The target was the ribosome maturation factor RimM from Alphaproteobacteria.

Target sequence: MVAPGAKVLAGVITAAHGIKGEVKLRSFTGDPEAIASYGPLITARGESLEIEKLRAQKEGFIAVLKGVRDRNRAETLKGAELFLERAQLPEPEGDEVYLADLIGVTAVSASGEKFGTVIAVPNYGAGDLLEIRRDGVKETVLVPFAEDYVPRIDLEKAELTLDLPETYLDDGVPDDQ

Starting binder: EVKLEKFLKKLEENGYEYNVKKSPGGVVISLKEKDGQIEIPLLPFNPFAKEPDERDRKEFDDIIDLLYKIFIEQ

The predicted pose of the binder on its target:
């Protein structure tokens, strides 16, 4: 369950584009093009912006924003942080009614050793993830909720099995301080 | 000398409280604010990949530069 009041930084407007009010933006969502389909984006100051059209560029996108029709207005949006409320991101795809039932489940390795505990099932735009807390480790681990990574689930035992590559946590991200 | 590690250190130096959720080739950074928290996903496009490809790495670095401007420089 996502905490109330949490918001996701979905993107940033980096520049005005052309003279008809288009903007350049970078998307941080898991599926970058879907930033245009989640509903209104809210700026840090509370302004609601709606993307009408989005076209890919080599780096990021060119966006047509509803009601933004000239460069002067587009220039005022340079640097705007674009937020989504958590509820605007994709809900679970609906094929699994029991995603919430996974919270609190013990995650074990293929050998049966405890890996950690599922504390959330977030989605950042590219599918459901298991968020797993390991004992004594501040950082949590995100594991795709997919058969290749989670081959077995036993809700009666409140346990699921992870099949993670040996190097899964060797990504250069700080683990302990 | 990883760009992400330097950025996280600068967040701490600037008084930000943050947590990290790890995945291969990516993170989600949760920044605590007085009215809640901001989640910043920096995840690879293919979450099944053992390591991110070259485009994911470049995209990751470019986005870290934008975040620096947003949270550290301004």
């Amino acid at each position: 369950m996502v905490a109330p009041g949490a918001k996701v930084l979905a993107g940033v407007i980096t520049a005005a584009h052309g003279i008809k009010g288009e903007v350049k933006l970078r998307s941080f969502t898991g599926d970058p093009e879907a930033i245009a389909s989640y509903g209104p984006l809210i700026t840090a100051r509370g302004e609601s912006l709606e993307i009408e059209k989005l076209r890919a560029q080599k780096e990021g996108f060119i966006a047509v924003l509803k009601g933004v029709r000239d460069r002067n207005r587009a220039e005022t949006l340079k640097g705007a942080e674009l937020f989504l409320e958590r509820a605007q991101l994709p809900e679970p795809e609906g094929d699994e009614v029991y995603l919430a039932d996974l919270i609190g489940v013990t995650a074990v390795s293929a050998s049966g050793e405890k890996f950690g505990t599922v504390i959330a099932v977030p989605n950042y735009g590219a599918g459901d993830l298991l968020e797993i807390r390991r004992d004594g480790v501040k950082e949590t681990v995100l594991v795709p909720f997919a058969e290749d990574y989670v081959p077995r689930i036993d809700l009666e035992k409140a346990e699921l099995t992870l099949d993670l590559p040996e190097t899964y946590l060797d990504d250069g991200v700080p683990d302990d301080q | 000398e990883v760009k992400l590690e330097k950025f996280l250190k600068k967040l701490e130096e600037n008084g930000y409280e943050y947590n990290v959720k790890k995945s291969p080739g990516g993170v989600v950074i949760s920044l605590k604010e007085k009215d809640g928290q901001i989640e910043i996903p920096l995840l690879p496009f293919n979450p099944f990949a053992k390591e991110p490809d070259e485009r994911d790495r470049k995209e990751f670095d470019d986005i870290i530069d934008l975040l620096y401007k947003i949270f550290i420089e301004q």

Every structure and every effect on binding that follows was a computer prediction, not a measurement.

## Proline at 45

We begin with proline in place of the binder's Phe45, a mutant predicted to bind about as tightly as the starting design. From its loop, the phenylalanine had rested against the target's Pro32. Proline found no lasting partner, but the binder's nearby Pro47 picked up the target's Ala126, perhaps offsetting the loss. The starting design remained the parent sequence, meaning the best so far and the basis for the next edit.

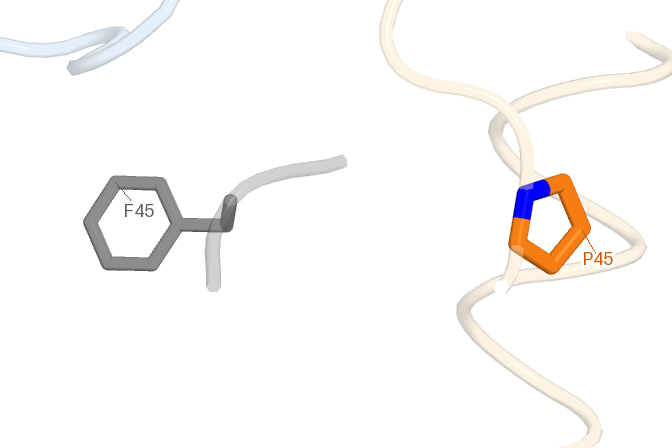
Proline (orange) in place of Phe45 (gray), with the old binder overlaid on the new pose and no target residue (blue elsewhere) near enough to draw. Only one of the repeated predictions is pictured each time, with dashes for its possible hydrogen bonds; some don't hold up in repeat predictions, and the text doesn't count them.

## Lysine at 63

The modeled complex suggested that lysine in place of Ile63, in the binder's second helix, tightened binding. Isoleucine had leaned on the target's Phe28. Lysine preserved that contact and added a hydrogen bond to the backbone of the target's Ser27, so a long carbon stem with a polar tip seemed well suited here. Nearby packing also changed, with Phe28 meeting the binder's Ile40 and Leu42 instead of Pro41. This mutant became the parent sequence.

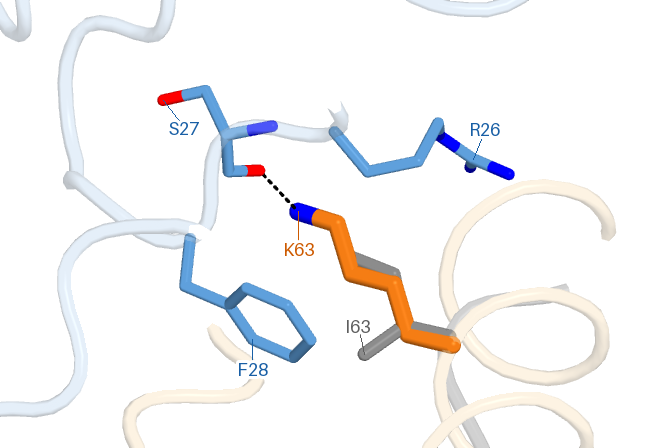
Lysine in place of Ile63, with the target's Arg26, Ser27 and Phe28.

## Alanine at 40

With alanine in place of Ile40, the binder's predicted grip loosened sharply. This isoleucine, on the third strand, had nestled against the target's Leu9 and Phe28. The mutant could not be placed reliably, so its contacts were unknown, but a lone methyl group probably left that hydrophobic patch underfilled. Isoleucine stayed.

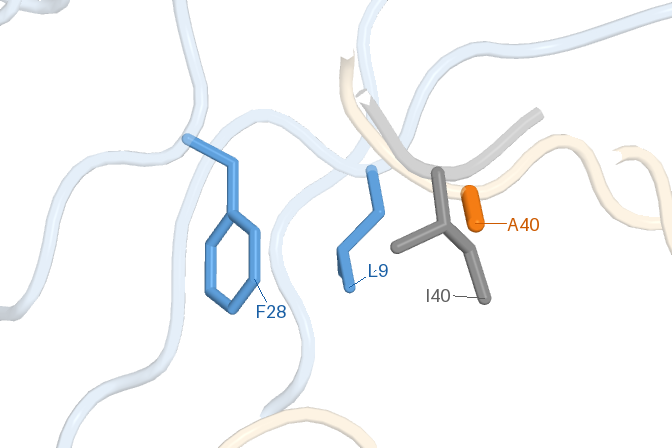
Alanine in place of Ile40, overlaid on the earlier pose beside the target's Leu9 and Phe28.

## Arginine at 21

Arginine in place of Lys21, on the binder's first strand, left predicted affinity about level. Both side chains lay along the target's Glu131 and Leu142 and formed a salt bridge with that glutamate. Arginine gave up the hydrogen bond to the target's Tyr124, while the binder's Ser23 settled against Leu142. Either long, positive side chain apparently served, and the parent sequence kept its lysine.

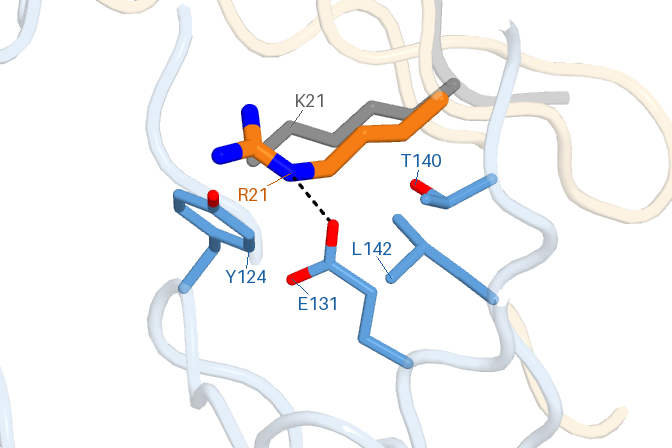
Arginine in place of Lys21, with the target's Tyr124, Glu131, Thr140 and Leu142.

## Valine at 4

Next came valine in place of Leu4, in the first helix, and the resulting binder was predicted to hold less tightly than the parent sequence. Leu4 had touched the target's Val173 in the starting design but had no consistent partner in the parent sequence, and the mutant's placement was uncertain. The contacts therefore did not explain the loss, although valine's weaker preference for helices may have contributed. The edit was dropped.

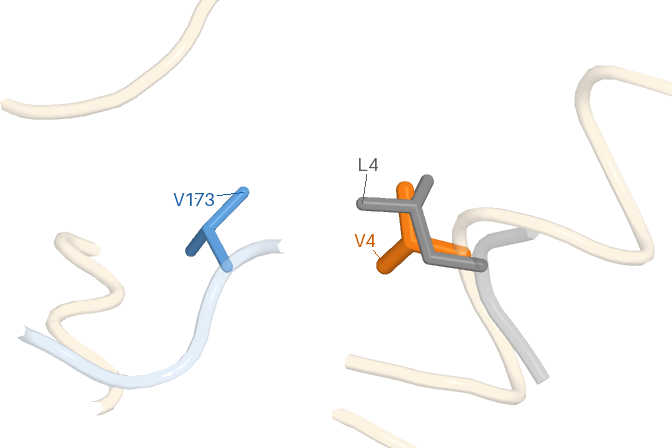
Valine in place of Leu4, overlaid on the earlier pose with the target's Val173.

## Tryptophan at 40

Modeling indicated that tryptophan in place of the binder's Ile40 greatly weakened binding. Where isoleucine had fitted against the target's Leu9 and Phe28, tryptophan yielded no trustworthy arrangement of the complex. Taken with alanine, this suggested a space of fairly fixed size, too roomy for a methyl group and too cramped for an indole ring. The parent sequence stood.

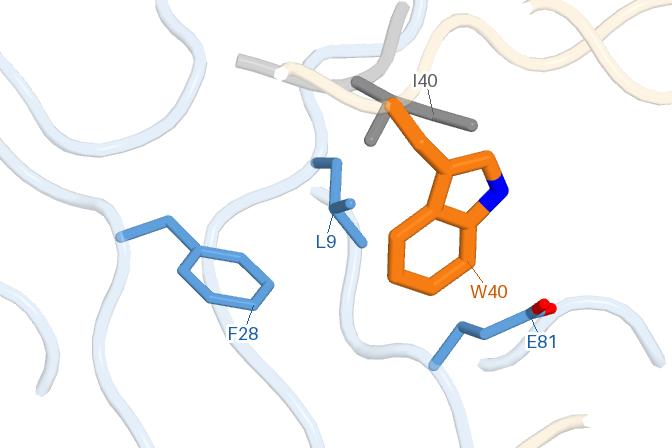
Tryptophan in place of Ile40, with the target's Leu9, Phe28 and Glu81.

## Histidine at 41

With histidine in place of Pro41, the next residue along the binder's third strand, the computed hold on the target became far weaker. Proline had sat against the target's Val8 and Tyr124, whereas the mutant had no dependable docking position. A larger, more polar ring may have fitted poorly there, and proline's restraint on the backbone was gone too. Proline was retained.

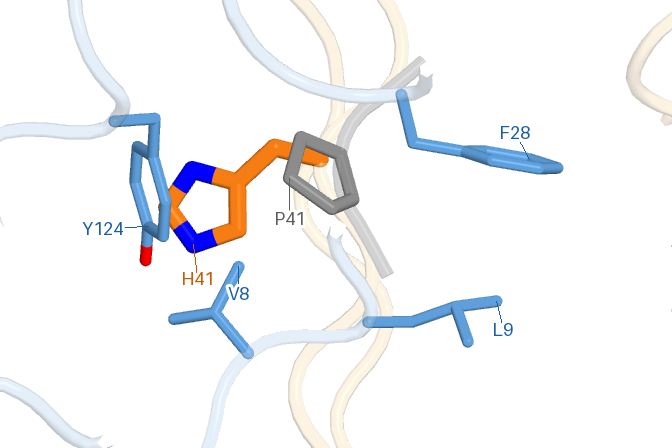
Histidine in place of Pro41, overlaid on the earlier pose with the target's Val8, Leu9, Phe28 and Tyr124.

## Tyrosine at 71

Tyrosine in place of Phe71, late in the binder's second helix, brought a gain in predicted affinity. Phenylalanine had only grazed the target's Glu81, while tyrosine formed a hydrogen bond with it. The added hydroxyl was the likely reason, since it offered the carboxylate a donor while preserving the aromatic ring. Tyr71 joined Lys63 in the parent sequence.

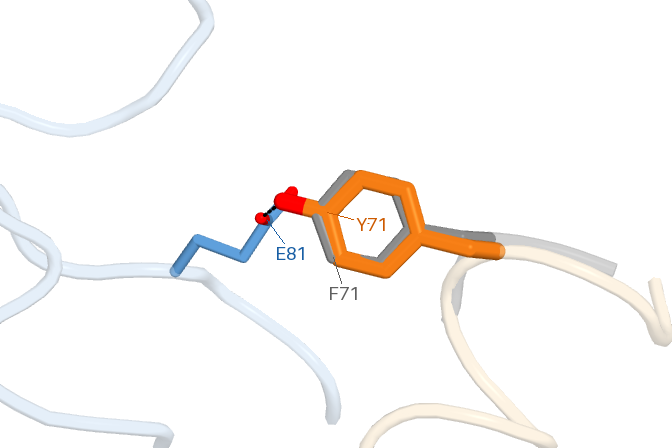
Tyrosine in place of Phe71, with the target's Glu81.

## Threonine at 35

The next edit was threonine in place of Asp35, and this mutant was expected to bind about as well as the parent sequence. The aspartate, in a binder loop, had just brushed the target's Gly5, and threonine made no persistent contact. With so little interface involved, removing the charge seemed to matter little. The edit was not carried forward.

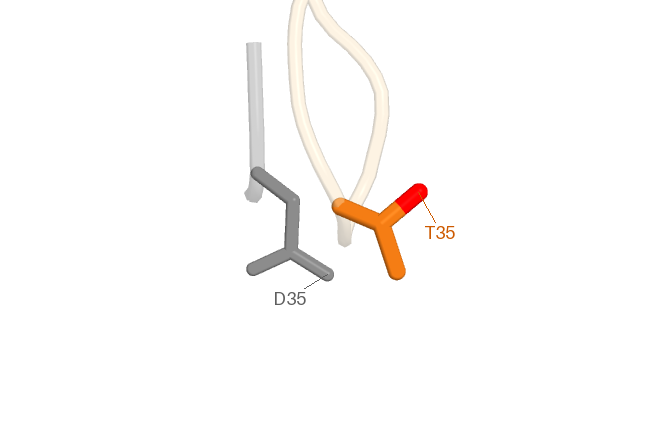
Threonine in place of Asp35, with no target residue close enough to show.

## Leucine at 41

In the modeled complex, leucine in place of the binder's Pro41 loosened binding severely. In the current parent sequence, proline touched the target's Val8, Phe28 and Tyr124, and leucine kept only Tyr124. The binder also shifted, breaking the hydrogen bonds from its Val20 and Lys21 to the target's Thr140 and Tyr124, respectively. Since polar and hydrophobic replacements both fared badly, proline's compact, rigid shape was probably what counted, and it stayed.

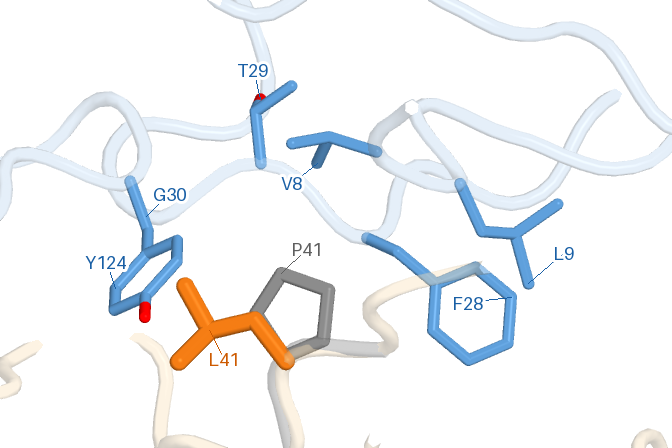
Leucine in place of Pro41, among target residues including Val8, Phe28 and Tyr124.

## Methionine at 23

With methionine in place of Ser23, on the first strand, the binder's predicted grip tightened. Serine had only skimmed the target's Leu142 and Tyr168. Methionine lay against the target's Leu142 and Pro144, plausibly covering a nonpolar surface that serine was too short and polar to use. Elsewhere, the binder's Lys22 gained a salt bridge to the target's Glu139, while some packing lapsed, including that of the binder's Val28 on Leu142. Met23 entered the parent sequence.

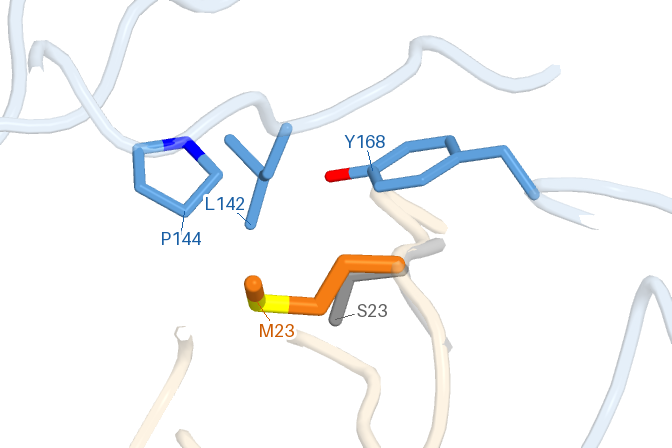
Methionine in place of Ser23, with the target's Leu142, Pro144 and Tyr168.

## Phenylalanine at 28

Phenylalanine in place of Val28, on the binder's second strand, meant a loss of predicted affinity. Valine had contacted the target's Tyr124, and the larger ring reached Leu142 as well. But look at its neighbors in the binder: Met23 lost the target's Pro144, and Pro41 and Leu43 both lost Tyr124. The extra bulk seemed to disturb more than it added, despite some new contacts elsewhere, and valine remained.

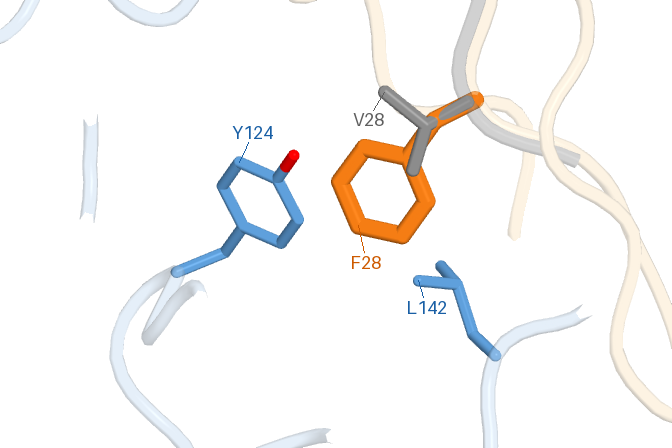
Phenylalanine in place of Val28, with the target's Tyr124 and Leu142.

## Histidine at 38

We turn to histidine in place of Ile38, on the binder's third strand, which was computed to bind about as tightly as the parent sequence. Like isoleucine, histidine rested on the target's Lys7 and Phe83, suggesting that this spot accepted either shape. The binder's Phe48 added contacts with the target's Ala126 and Leu129, to no evident benefit. The parent sequence was unchanged.

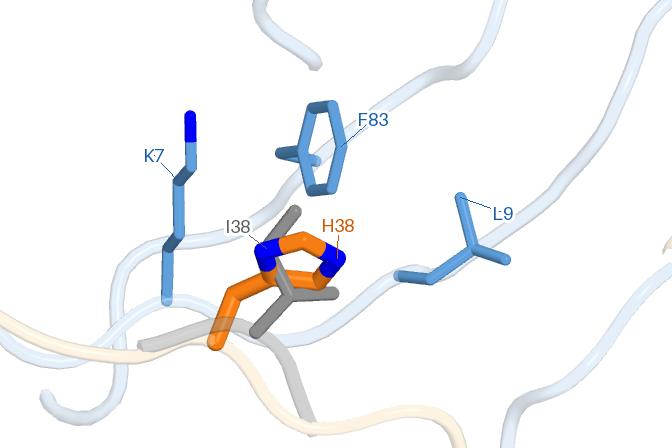
Histidine in place of Ile38, with the target's Lys7, Leu9 and Phe83.

## Histidine at 35

The model suggested that histidine in place of the binder's Asp35 made little difference to binding. Old and new side chains alike scarcely reached the target's Gly5, which again pointed to a peripheral loop position. The salt bridge between the binder's Lys22 and the target's Glu139 disappeared without obvious cost. Aspartate was kept.

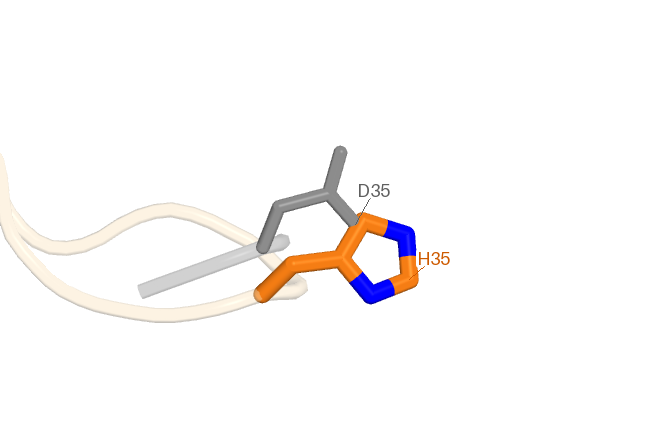
Histidine in place of Asp35, with no target residue within drawing range.

## Alanine at 26

With alanine in place of Gly26, on the second strand, the binder's modeled hold slackened. Glycine had no regular partner, and alanine made only glancing contact with the target's Gly172. Farther away, despite some new packing, the binder's Leu43, Phe45 and Phe48 parted from the target's Tyr124, Pro32 and Ala146, respectively. Glycine may have allowed a backbone shape that kept their loop seated. The edit was set aside.

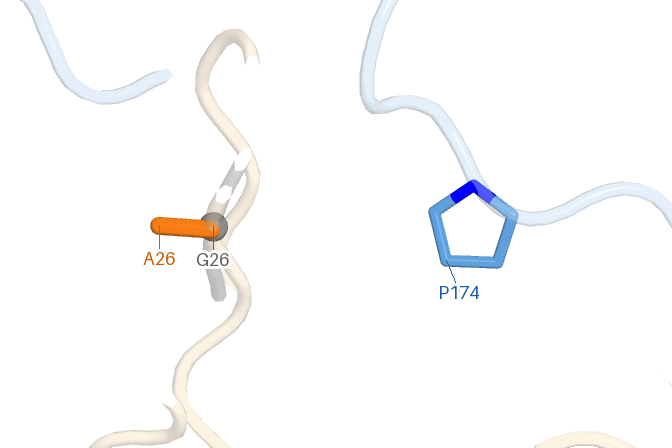
Alanine in place of Gly26, with the target's Pro174.

## Leucine at 22

Leucine in place of Lys22, on the binder's first strand, produced a large drop in predicted affinity. Although close to the target's like-charged Arg134, lysine had paired with its Glu139 and made backbone hydrogen bonds to its Thr140 and Leu142. The mutant sat differently, with leucine bonding through its backbone to the target's Val97 and touching its Leu99 and Phe145. The binder's Val20 and Lys21 also lost their original hydrogen bonds. Lysine presumably helped position this strand, and it was retained.

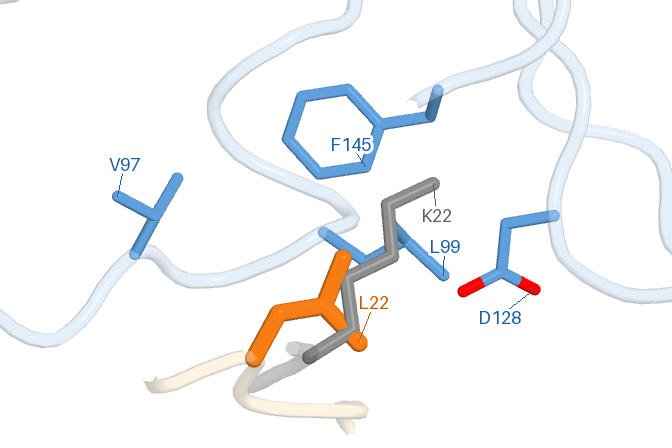
Leucine in place of Lys22, with the old binder overlaid on the new pose near the target's Val97, Leu99, Asp128 and Phe145.

## What the predictions favored

The best design combined Met23, Lys63 and Tyr71. It was predicted to bind far better than the starting design, with a confidently modeled interface.

Final binder: EVKLEKFLKKLEENGYEYNVKKMPGGVVISLKEKDGQIEIPLLPFNPFAKEPDERDRKEFDDKIDLLYKIYIEQ

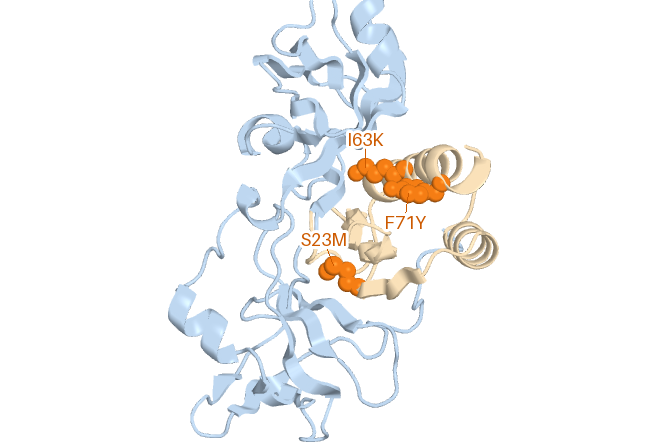
The final complex, with the target pale blue, the binder pale orange and the side chains that differ from the start as orange spheres.

So what did RimM want from a binder? The predictions favored backbone pairing along two stretches: the binder's Val20 and Lys22 with the target's Thr140 and Leu142, and the binder's Gln37 and Glu39 with the target's Lys7 and Leu9. Along the first, they favored a long positive side chain at binder position 21, lysine at 22 and a flexible nonpolar methionine at 23. Beside the second, they favored a medium-sized hydrophobic residue at 40 and proline at 41, fitted around the target's Val8, Leu9, Phe28 and Tyr124.

On the binder's second helix, the preference was for side chains that combined packing with a hydrogen-bonding tip: Lys63 toward the target's Ser27 backbone, and Tyr71 toward its Glu81. Binder positions 35, 38 and 45 tolerated the replacements tried. The predictions argued against much smaller or larger residues at 40, replacing Pro41, leucine at 22, added bulk at 26 or 28, and valine at 4.